Fitting a nanobody to a 4-fold beta flower domain

The site on this target, a 4-fold beta flower domain-containing protein from Chloroflexota, poses a mixed chemical problem. Its strands expose hydrophobic side chains, while the neighboring loops are rich in acidic and polar groups. A binder must cover the greasy surface without stranding polar groups away from water. Every structure and binding outcome described here is computed, not measured.

Target sequence: MRGLIDRKGEQIGYFVGDKLYTMDGEYTGRLEGEYIVNLAGERVWRVVGQGVYSLDQSETIGYISGAPLEHDD

Starting nanobody: QVQLQESGGGTVQPGGSLKLSCSAAPELFSLRSFAGWFRQAPGQEREFVAGILGLLNNTYYADSVKGRFTISRDNAMNAVYLQMNSVKAEDTAVYYCAAKRSLRRSYSPESFDYWGQGTQVTVSS

Predicted starting complex, target first:
Amino acid sequence: MRGLIDRKGEQIGYFVGDKLYTMDGEYTGRLEGEYIVNLAGERVWRVVGQGVYSLDQSETIGYISGAPLEHDD
Amino acid sequence: QVQLQESGGGTVQPGGSLKLSCSAAPELFSLRSFAGWFRQAPGQEREFVAGILGLLNNTYYADSVKGRFTISRDNAMNAVYLQMNSVKAEDTAVYYCAAKRSLRRSYSPESFDYWGQGTQVTVSS
Repeated sequence: MRGLIDRKGEQIGYFVGDKLYTMDGEYTGRLEGEYIVNLAGERVWRVVGQGVYSLDQSETIGYISGAPLEHDD
Repeated sequence: QVQLQESGGGTVQPGGSLKLSCSAAPELFSLRSFAGWFRQAPGQEREFVAGILGLLNNTYYADSVKGRFTISRDNAMNAVYLQMNSVKAEDTAVYYCAAKRSLRRSYSPESFDYWGQGTQVTVSS
């Protein structure tokens, strides 16, 4: 599972596939393309590589950690 | 001790609008917090009105207020707001701001760690 890590290095959620959960296991959002969206479908954060940023990229929210995605390379 | 402080209560006519504010210490405004509003009318149990989750700002409403009330927050001001529109007599109550440093979604008053003193909202014709 890939973790969502804040700026202070604390895990604040985790992904199962493209679904984002709180550390208590509540579904709270999802990855949609290069964005993380909330339950209302609103784009809240932008994902660039493993980095997670505000929509205008003026703030770093954190990063997505976890095992590398395995590719046939 | 971390405290929440409500403001904006008062008397409003049926069908009118009122905006409540709750200011909080900065540590209650994290991605790992859930903040919201409860209300209590005389002779009633304290009931959940609306909540906002710090992670992704998901919002939640009691059925009795959906479509009429809007919760929001302002990270720069460390504030949570309740915009009350189309108010009804049954909205008369003391409104409490509440928060917890948990992402667990529970509407039970017992699950909230921090409370304001309350602000009276009276809907009268």

Residues are numbered sequentially along each chain, not by an antibody scheme. Mutations are always in the nanobody, and each design is built on and compared with the current lead, initially the starting sequence.

Design 1. Leu56Phe/Tyr60Leu changes CDR2. Leu56 nestles against target Thr28, Ile36, Asn38, Val44 and Trp45, with a backbone hydrogen bond to Asn38, while Tyr60 grazes target Leu39. The design is predicted to bind far worse and has no reliable docked structure. Leu56 has much more contact to lose, making it the likelier cause.

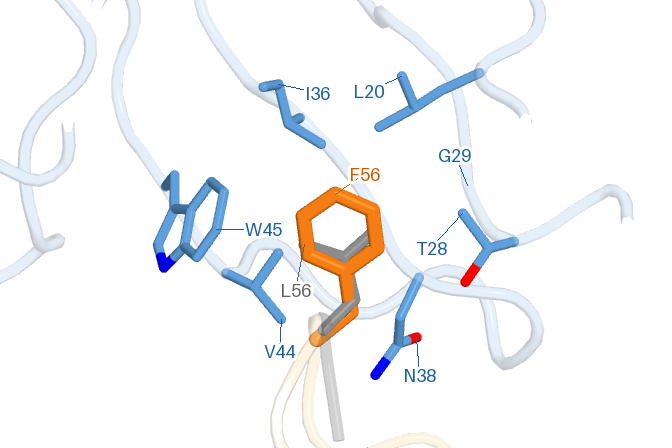
Leu56Phe near target Ile36, Val44 and Trp45, with the old side chain gray, the new one orange and target residues blue. The close-ups each come from a single predicted structure, whose polar contacts are dashed; the text counts only contacts that most of the models share.

Design 2. Phe34Val/Leu53Ser replaces a CDR1 residue with no steady target contact and a CDR2 residue that only brushes target Thr28. The predicted effect is positive, and this becomes the current lead. Neither new residue engages the target, so their contacts do not explain the gain; smaller side chains may let the loops settle differently.

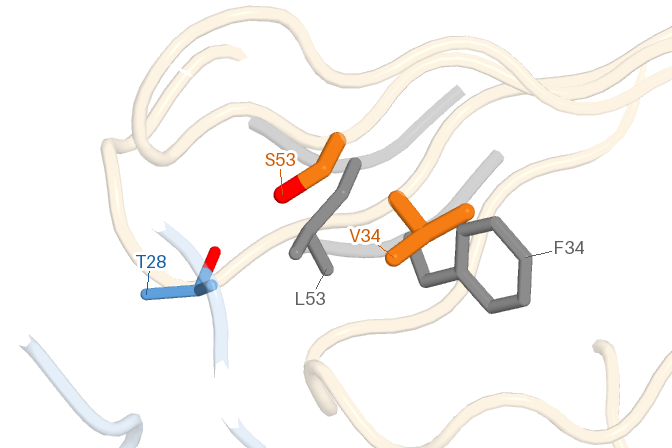
Leu53Ser and Phe34Val, with target Thr28.

Design 3. Arg32Val/Leu56Asn/Arg104Tyr alters every CDR. Arg32 forms a salt bridge with target Glu10 and rests on Ile12, Leu56 occupies the hydrophobic patch around target Trp45, and Arg104 pairs with target Asp24. Predicted binding is far worse, and no dependable pose emerges. Removing positive charges beside acids while placing an amide against greasy surface could each contribute.

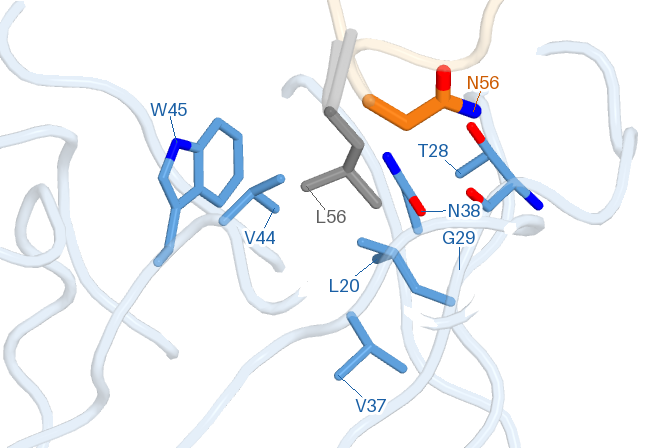
Leu56Asn laid onto the lead's pose, near target Leu20, Val44 and Trp45.

Design 4. Arg32Lys/Asn58Leu changes the partner of target Glu10 along with Asn58 in CDR2. That asparagine hydrogen-bonds to the backbone of target Thr28 and Leu39 and to the Thr28 side chain, and leans on Leu39. The predicted effect is strongly negative, with the complex left uncertain. Lysine keeps the charge, but a leucine side chain cannot hydrogen-bond, which may be the greater loss.

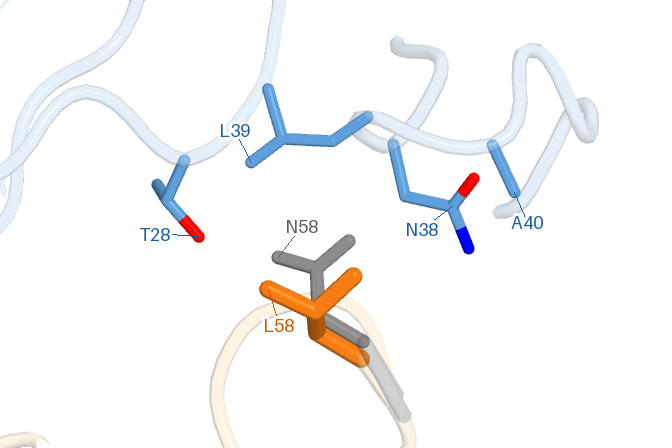
Asn58Leu beside target Thr28, Asn38 and Leu39.

Design 5. Asn58Tyr/Arg104His puts rings in place of the amide linking target Thr28 and Leu39 and the arginine paired with target Asp24. This design is predicted to bind much worse. Tyr58 still bonds to the target backbone but loses the bond to the Thr28 side chain, and His104 trades the salt bridge for a backbone hydrogen bond. Although some contacts appear elsewhere, binder Leu56 lets go of target Asn38, suggesting that the bulky tyrosine displaces CDR2.

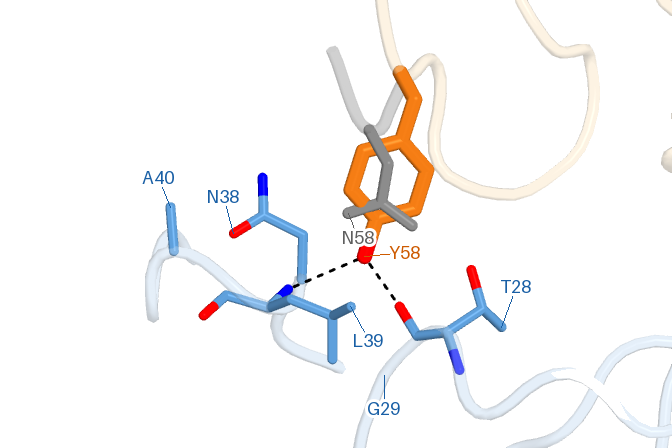
Asn58Tyr near target Thr28, Asn38 and Leu39.

Design 6. Leu56Phe/Asn58Asp changes both the leucine on the hydrophobic patch and the asparagine bonded to target Thr28 and Leu39. Predicted binding worsens sharply. Phe56 covers much the same patch and reaches target Leu20, but loses Asn38, which Asp58 merely skims. Aspartate matches asparagine in size yet lacks its donor group, a plausible reason that the hydrogen bonds vanish.

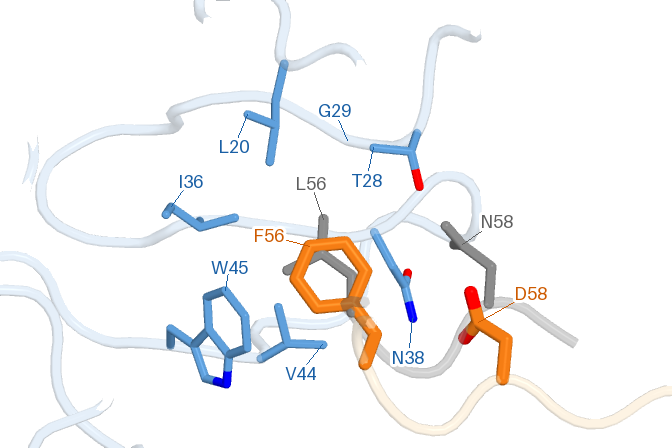
Leu56Phe and Asn58Asp among target Leu20, Thr28, Asn38 and Trp45.

Design 7. Leu103Arg/Arg104Ser/Arg105Lys rewrites part of CDR3. Leu103 lies on target Thr22, Arg104 pairs with target Asp24, and Arg105 forms a salt bridge with target Glu26 plus hydrogen bonds to Glu26 and the Tyr27 backbone. The predicted effect is negative. Arg103 hardly reaches Asp24, Ser104 has no lasting contact, and Lys105 simply rests against Glu26. Net charge is unchanged, so the placement of the charges probably matters.

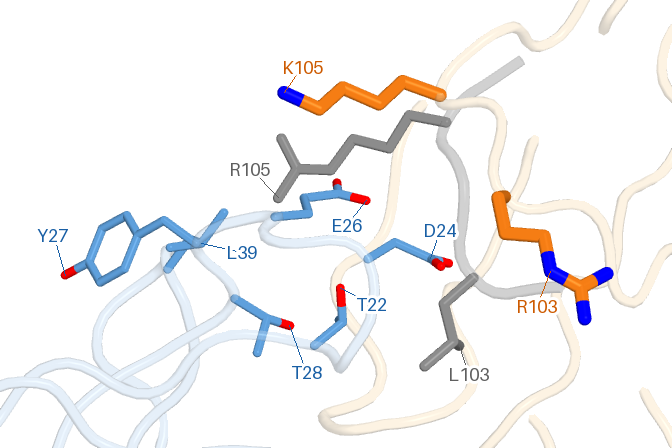
Arg105Lys and Leu103Arg near target Thr22, Asp24 and Glu26.

Design 8. Leu56Ile/Leu103Phe exchanges the leucines on the target's Trp45 patch and Thr22 for other hydrophobic residues. The result is predicted to bind far worse and cannot be placed reliably on the target. Hydrophobicity alone seems insufficient: isoleucine branches closer to the backbone and phenylalanine is larger, and either might fit poorly.

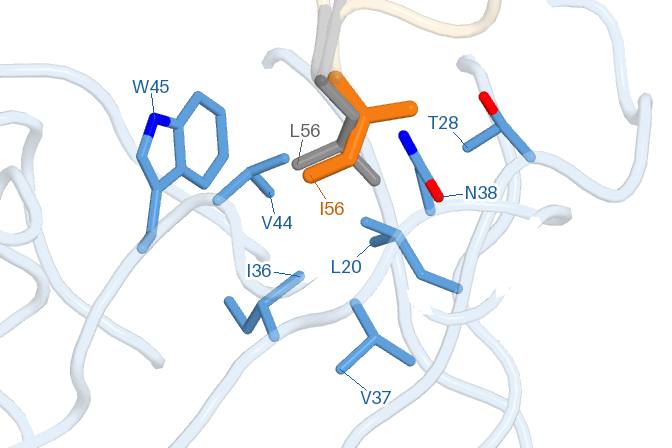
Leu56Ile near target Ile36, Asn38, Val44 and Trp45.

Design 9. Tyr107Phe/Asp113Ser changes CDR3 residues that have no consistent contact with the target. The design is predicted to bind better and takes over as the current lead. The new residues also stay clear of the target, leaving the gain unexplained by contacts. Shedding a negative charge might help against an acidic partner.

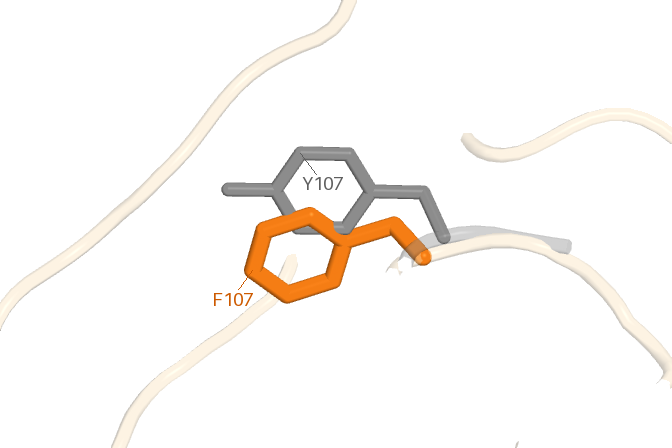
Tyr107Phe, with no target residue close enough to be drawn.

Design 10. Leu31Ile/Ser106Asp alters a CDR1 leucine lying on target Ile12 and Trp45 and a CDR3 serine with no steady partner. The predicted effect is neutral, so the lead stays. Ile31 keeps Trp45 but loses Ile12, Asp106 remains unengaged, and binder Arg32 gains a salt bridge with target Asp6. The loss and gain may offset each other.

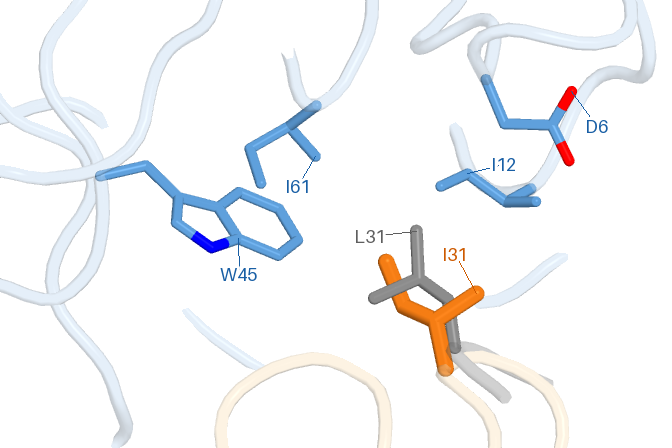
Leu31Ile near target Asp6, Ile12 and Trp45.

Design 11. Asn57Leu/Asn58Leu/Leu103Tyr replaces a light contact with target Asn38, the hydrogen bonds to target Thr28 and Leu39, and the contact with target Thr22. The predicted effect is strongly negative. Leu57 has no steady partner, Leu58 makes only glancing contacts, and Tyr103 forms a backbone hydrogen bond to target Asp24. Binder Leu56 and Arg105 lose their backbone bonds too, suggesting that Asn58 helps hold its surroundings in register.

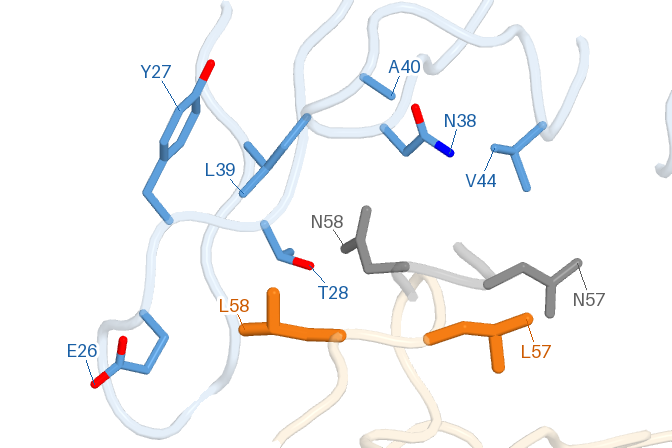
Asn58Leu and Asn57Leu near target Thr28, Asn38 and Leu39.

Design 12. Arg32Asn/Asn57Leu/Arg105Tyr swaps the arginine paired with target Glu10, the asparagine at the edge of target Asn38, and the arginine bonded to target Glu26 and Tyr27. Predicted binding is much worse. Asn32 only grazes Glu10 and Ile12, Leu57 stays marginal, and Tyr105 lies against Glu26 with a hydrogen bond to target Thr28. Neutral residues appear to be poor substitutes for arginine beside these acidic loops.

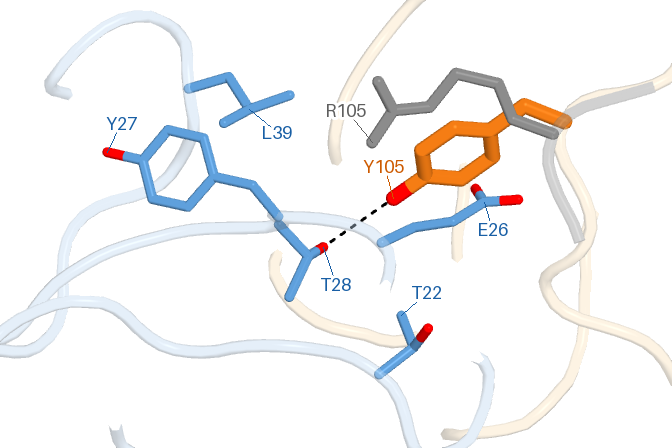
Arg105Tyr near target Glu26, Tyr27 and Thr28.

Design 13. Asn57Gly/Arg101Lys removes a side chain that brushes target Asn38 and shortens a CDR3 residue with no steady contact. Predicted binding is essentially unchanged, and the lead is retained. Gly57 still brushes Asn38 and Lys101 stays unengaged, so neither original side chain seems to contribute much.

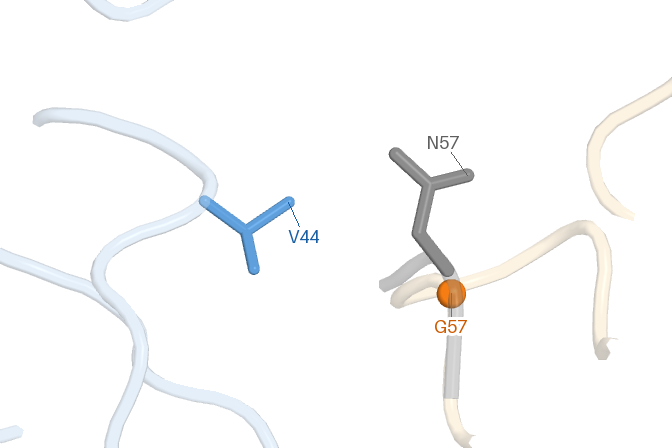
Asn57Gly, with target Val44.

Design 14. Leu55Val/Leu56Phe/Tyr60Ser reshapes CDR2, where Leu55 sits on target Ile12 and Trp45, Leu56 fills the adjoining patch, and Tyr60 skims target Leu39. It is predicted to bind far worse, with no trustworthy pose. Leu56Phe is shared with designs 1 and 6, which casts suspicion on the ring, though valine may also be too short.

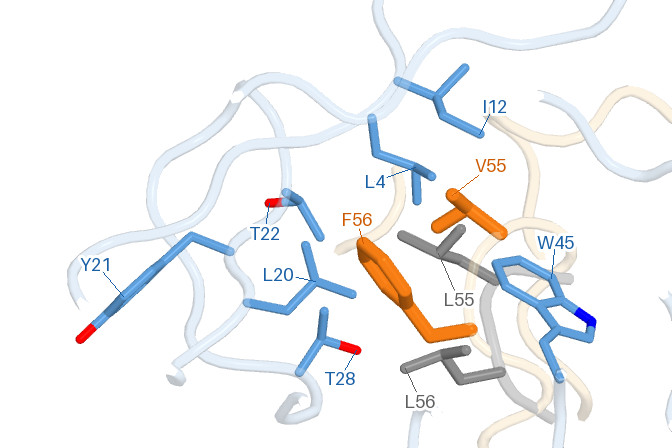
Leu56Phe and Leu55Val near target Ile12, Leu20, Thr28 and Trp45.

Design 15. Leu55Ile/Arg101Lys/Ser106Asp combines a change to the leucine on target Ile12 and Trp45 with changes at CDR3 positions lacking steady contacts. The predicted effect is positive, making this the current lead. Ile55 keeps Trp45 and trades Ile12 for target Thr28, which binder Leu56 gives up; Lys101 and Asp106 remain unengaged. Both appeared earlier in neutral designs, hinting that isoleucine's shape is responsible, but it is not tested alone.

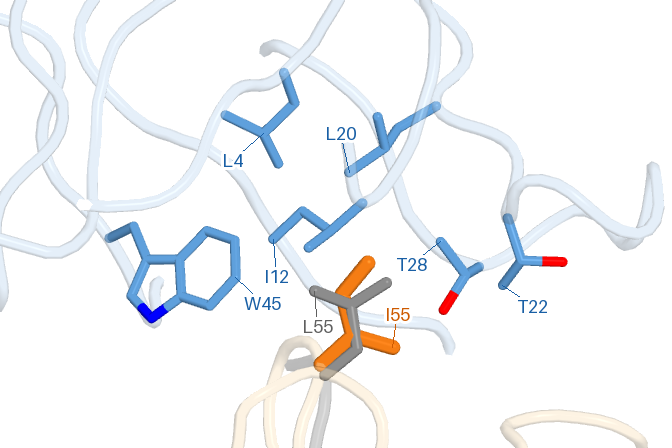
Leu55Ile near target Ile12, Thr28 and Trp45.

Design 16. Arg32Met/Leu56Asp replaces the partner of target Glu10 and the leucine against target Ile36, Val44 and Trp45. The predicted effect is heavily negative, and the binding orientation is unresolved. Methionine cannot form a salt bridge, and burying a carboxylate against hydrophobic surface is likely to be costly.

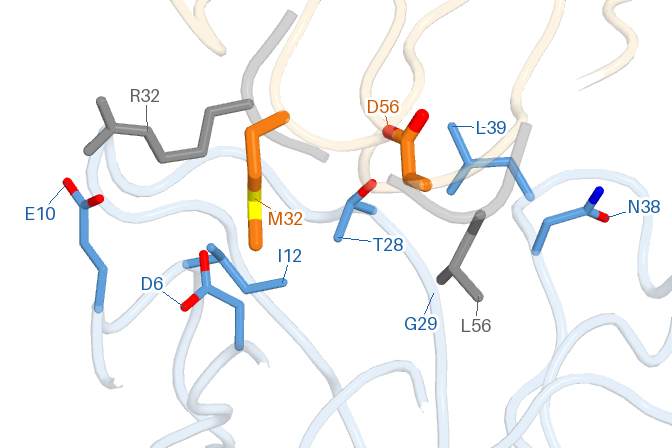
Leu56Asp and Arg32Met laid onto the lead's pose, near target Glu10, Ile12 and Asn38.

Design 17. Asn58Thr/Arg104Tyr changes the residue bonded to target Thr28 and Leu39 and the one paired with target Asp24. This design is predicted to bind far worse and yields no convincing complex. Threonine is polar but may lack the amide's reach and geometry, while tyrosine offers Asp24 no charge.

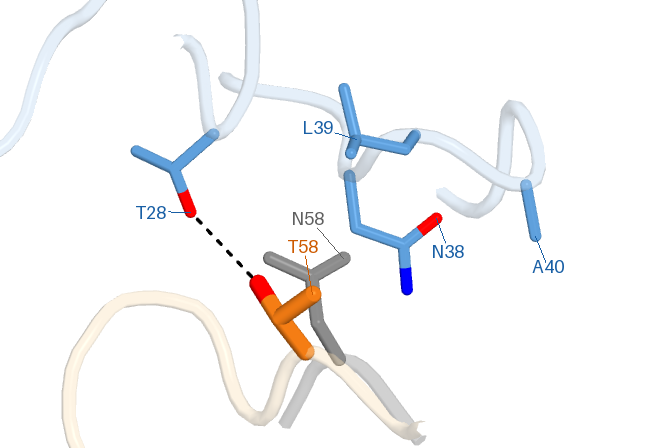
Asn58Thr beside target Thr28, Asn38 and Leu39.

Design 18. Ile55Leu/Leu56Tyr/Arg105Ser alters the isoleucine on target Thr28 and Trp45, the leucine on the hydrophobic patch, and the arginine holding target Glu26 and Tyr27. Predicted binding is far worse. Leu55 adds target Ile12 and Thr22, and Tyr56 keeps the old contacts while spreading to target Leu4, Leu20, Thr28 and Gly29. Ser105 hydrogen-bonds to Glu26 but loses the salt bridge and Tyr27. The broader contact apparently cannot make up for that loss, or the ring itself fits poorly.

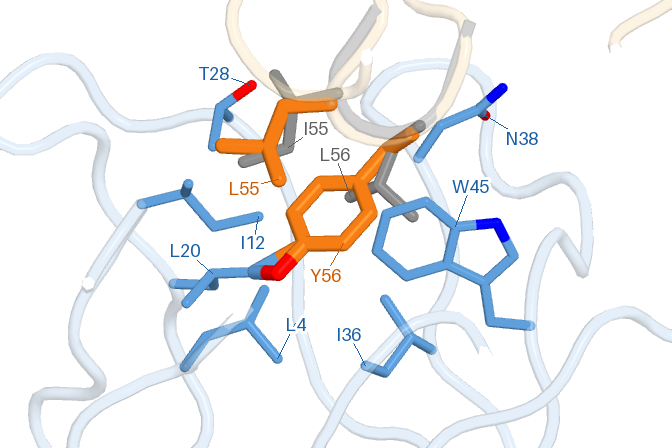
Leu56Tyr and Ile55Leu among target Leu4, Leu20, Thr28 and Trp45.

The best overall is design 15, carrying Phe34Val/Leu53Ser/Leu55Ile/Arg101Lys/Ser106Asp/Tyr107Phe/Asp113Ser. It is predicted to bind far better than the starting nanobody, with a confidently modelled interface.

Final sequence: QVQLQESGGGTVQPGGSLKLSCSAAPELFSLRSVAGWFRQAPGQEREFVAGISGILNNTYYADSVKGRFTISRDNAMNAVYLQMNSVKAEDTAVYYCAAKKSLRRDFSPESFSYWGQGTQVTVSS

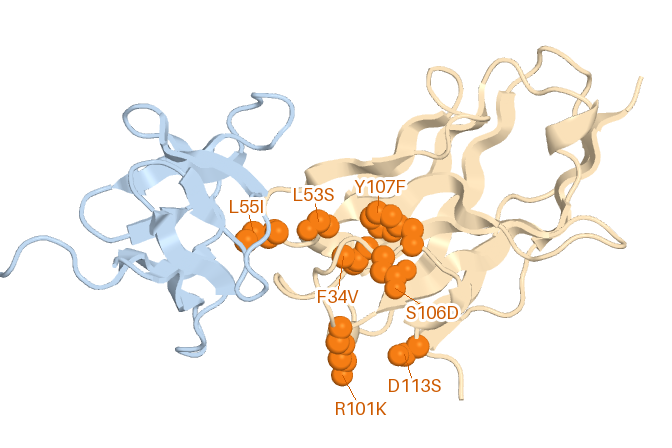
The final complex, with the target pale blue, the binder pale orange and side chains that differ from the start as orange spheres.

The predictions favor a binder with aliphatic side chains over target Trp45 and its neighbors: leucine or isoleucine at binder position 31, isoleucine at 55, and leucine at 56. Beside them, binder Asn58 supplies a compact amide that links target Thr28 and Leu39. Around the edge, binder Arg32, Arg104 and Arg105 meet target Glu10, Asp24 and Glu26, while binder Leu103 covers target Thr22.

The predictions disfavor aromatic, polar or beta-branched replacements for Leu56, any tested replacement for Asn58, and the loss of those arginines or Leu103. Because mutations always come in combination, these individual preferences remain inferences. Every predicted gain leaves these residues intact and comes from changing positions with little target contact, in one case together with a subtle change of hydrophobic shape at position 55.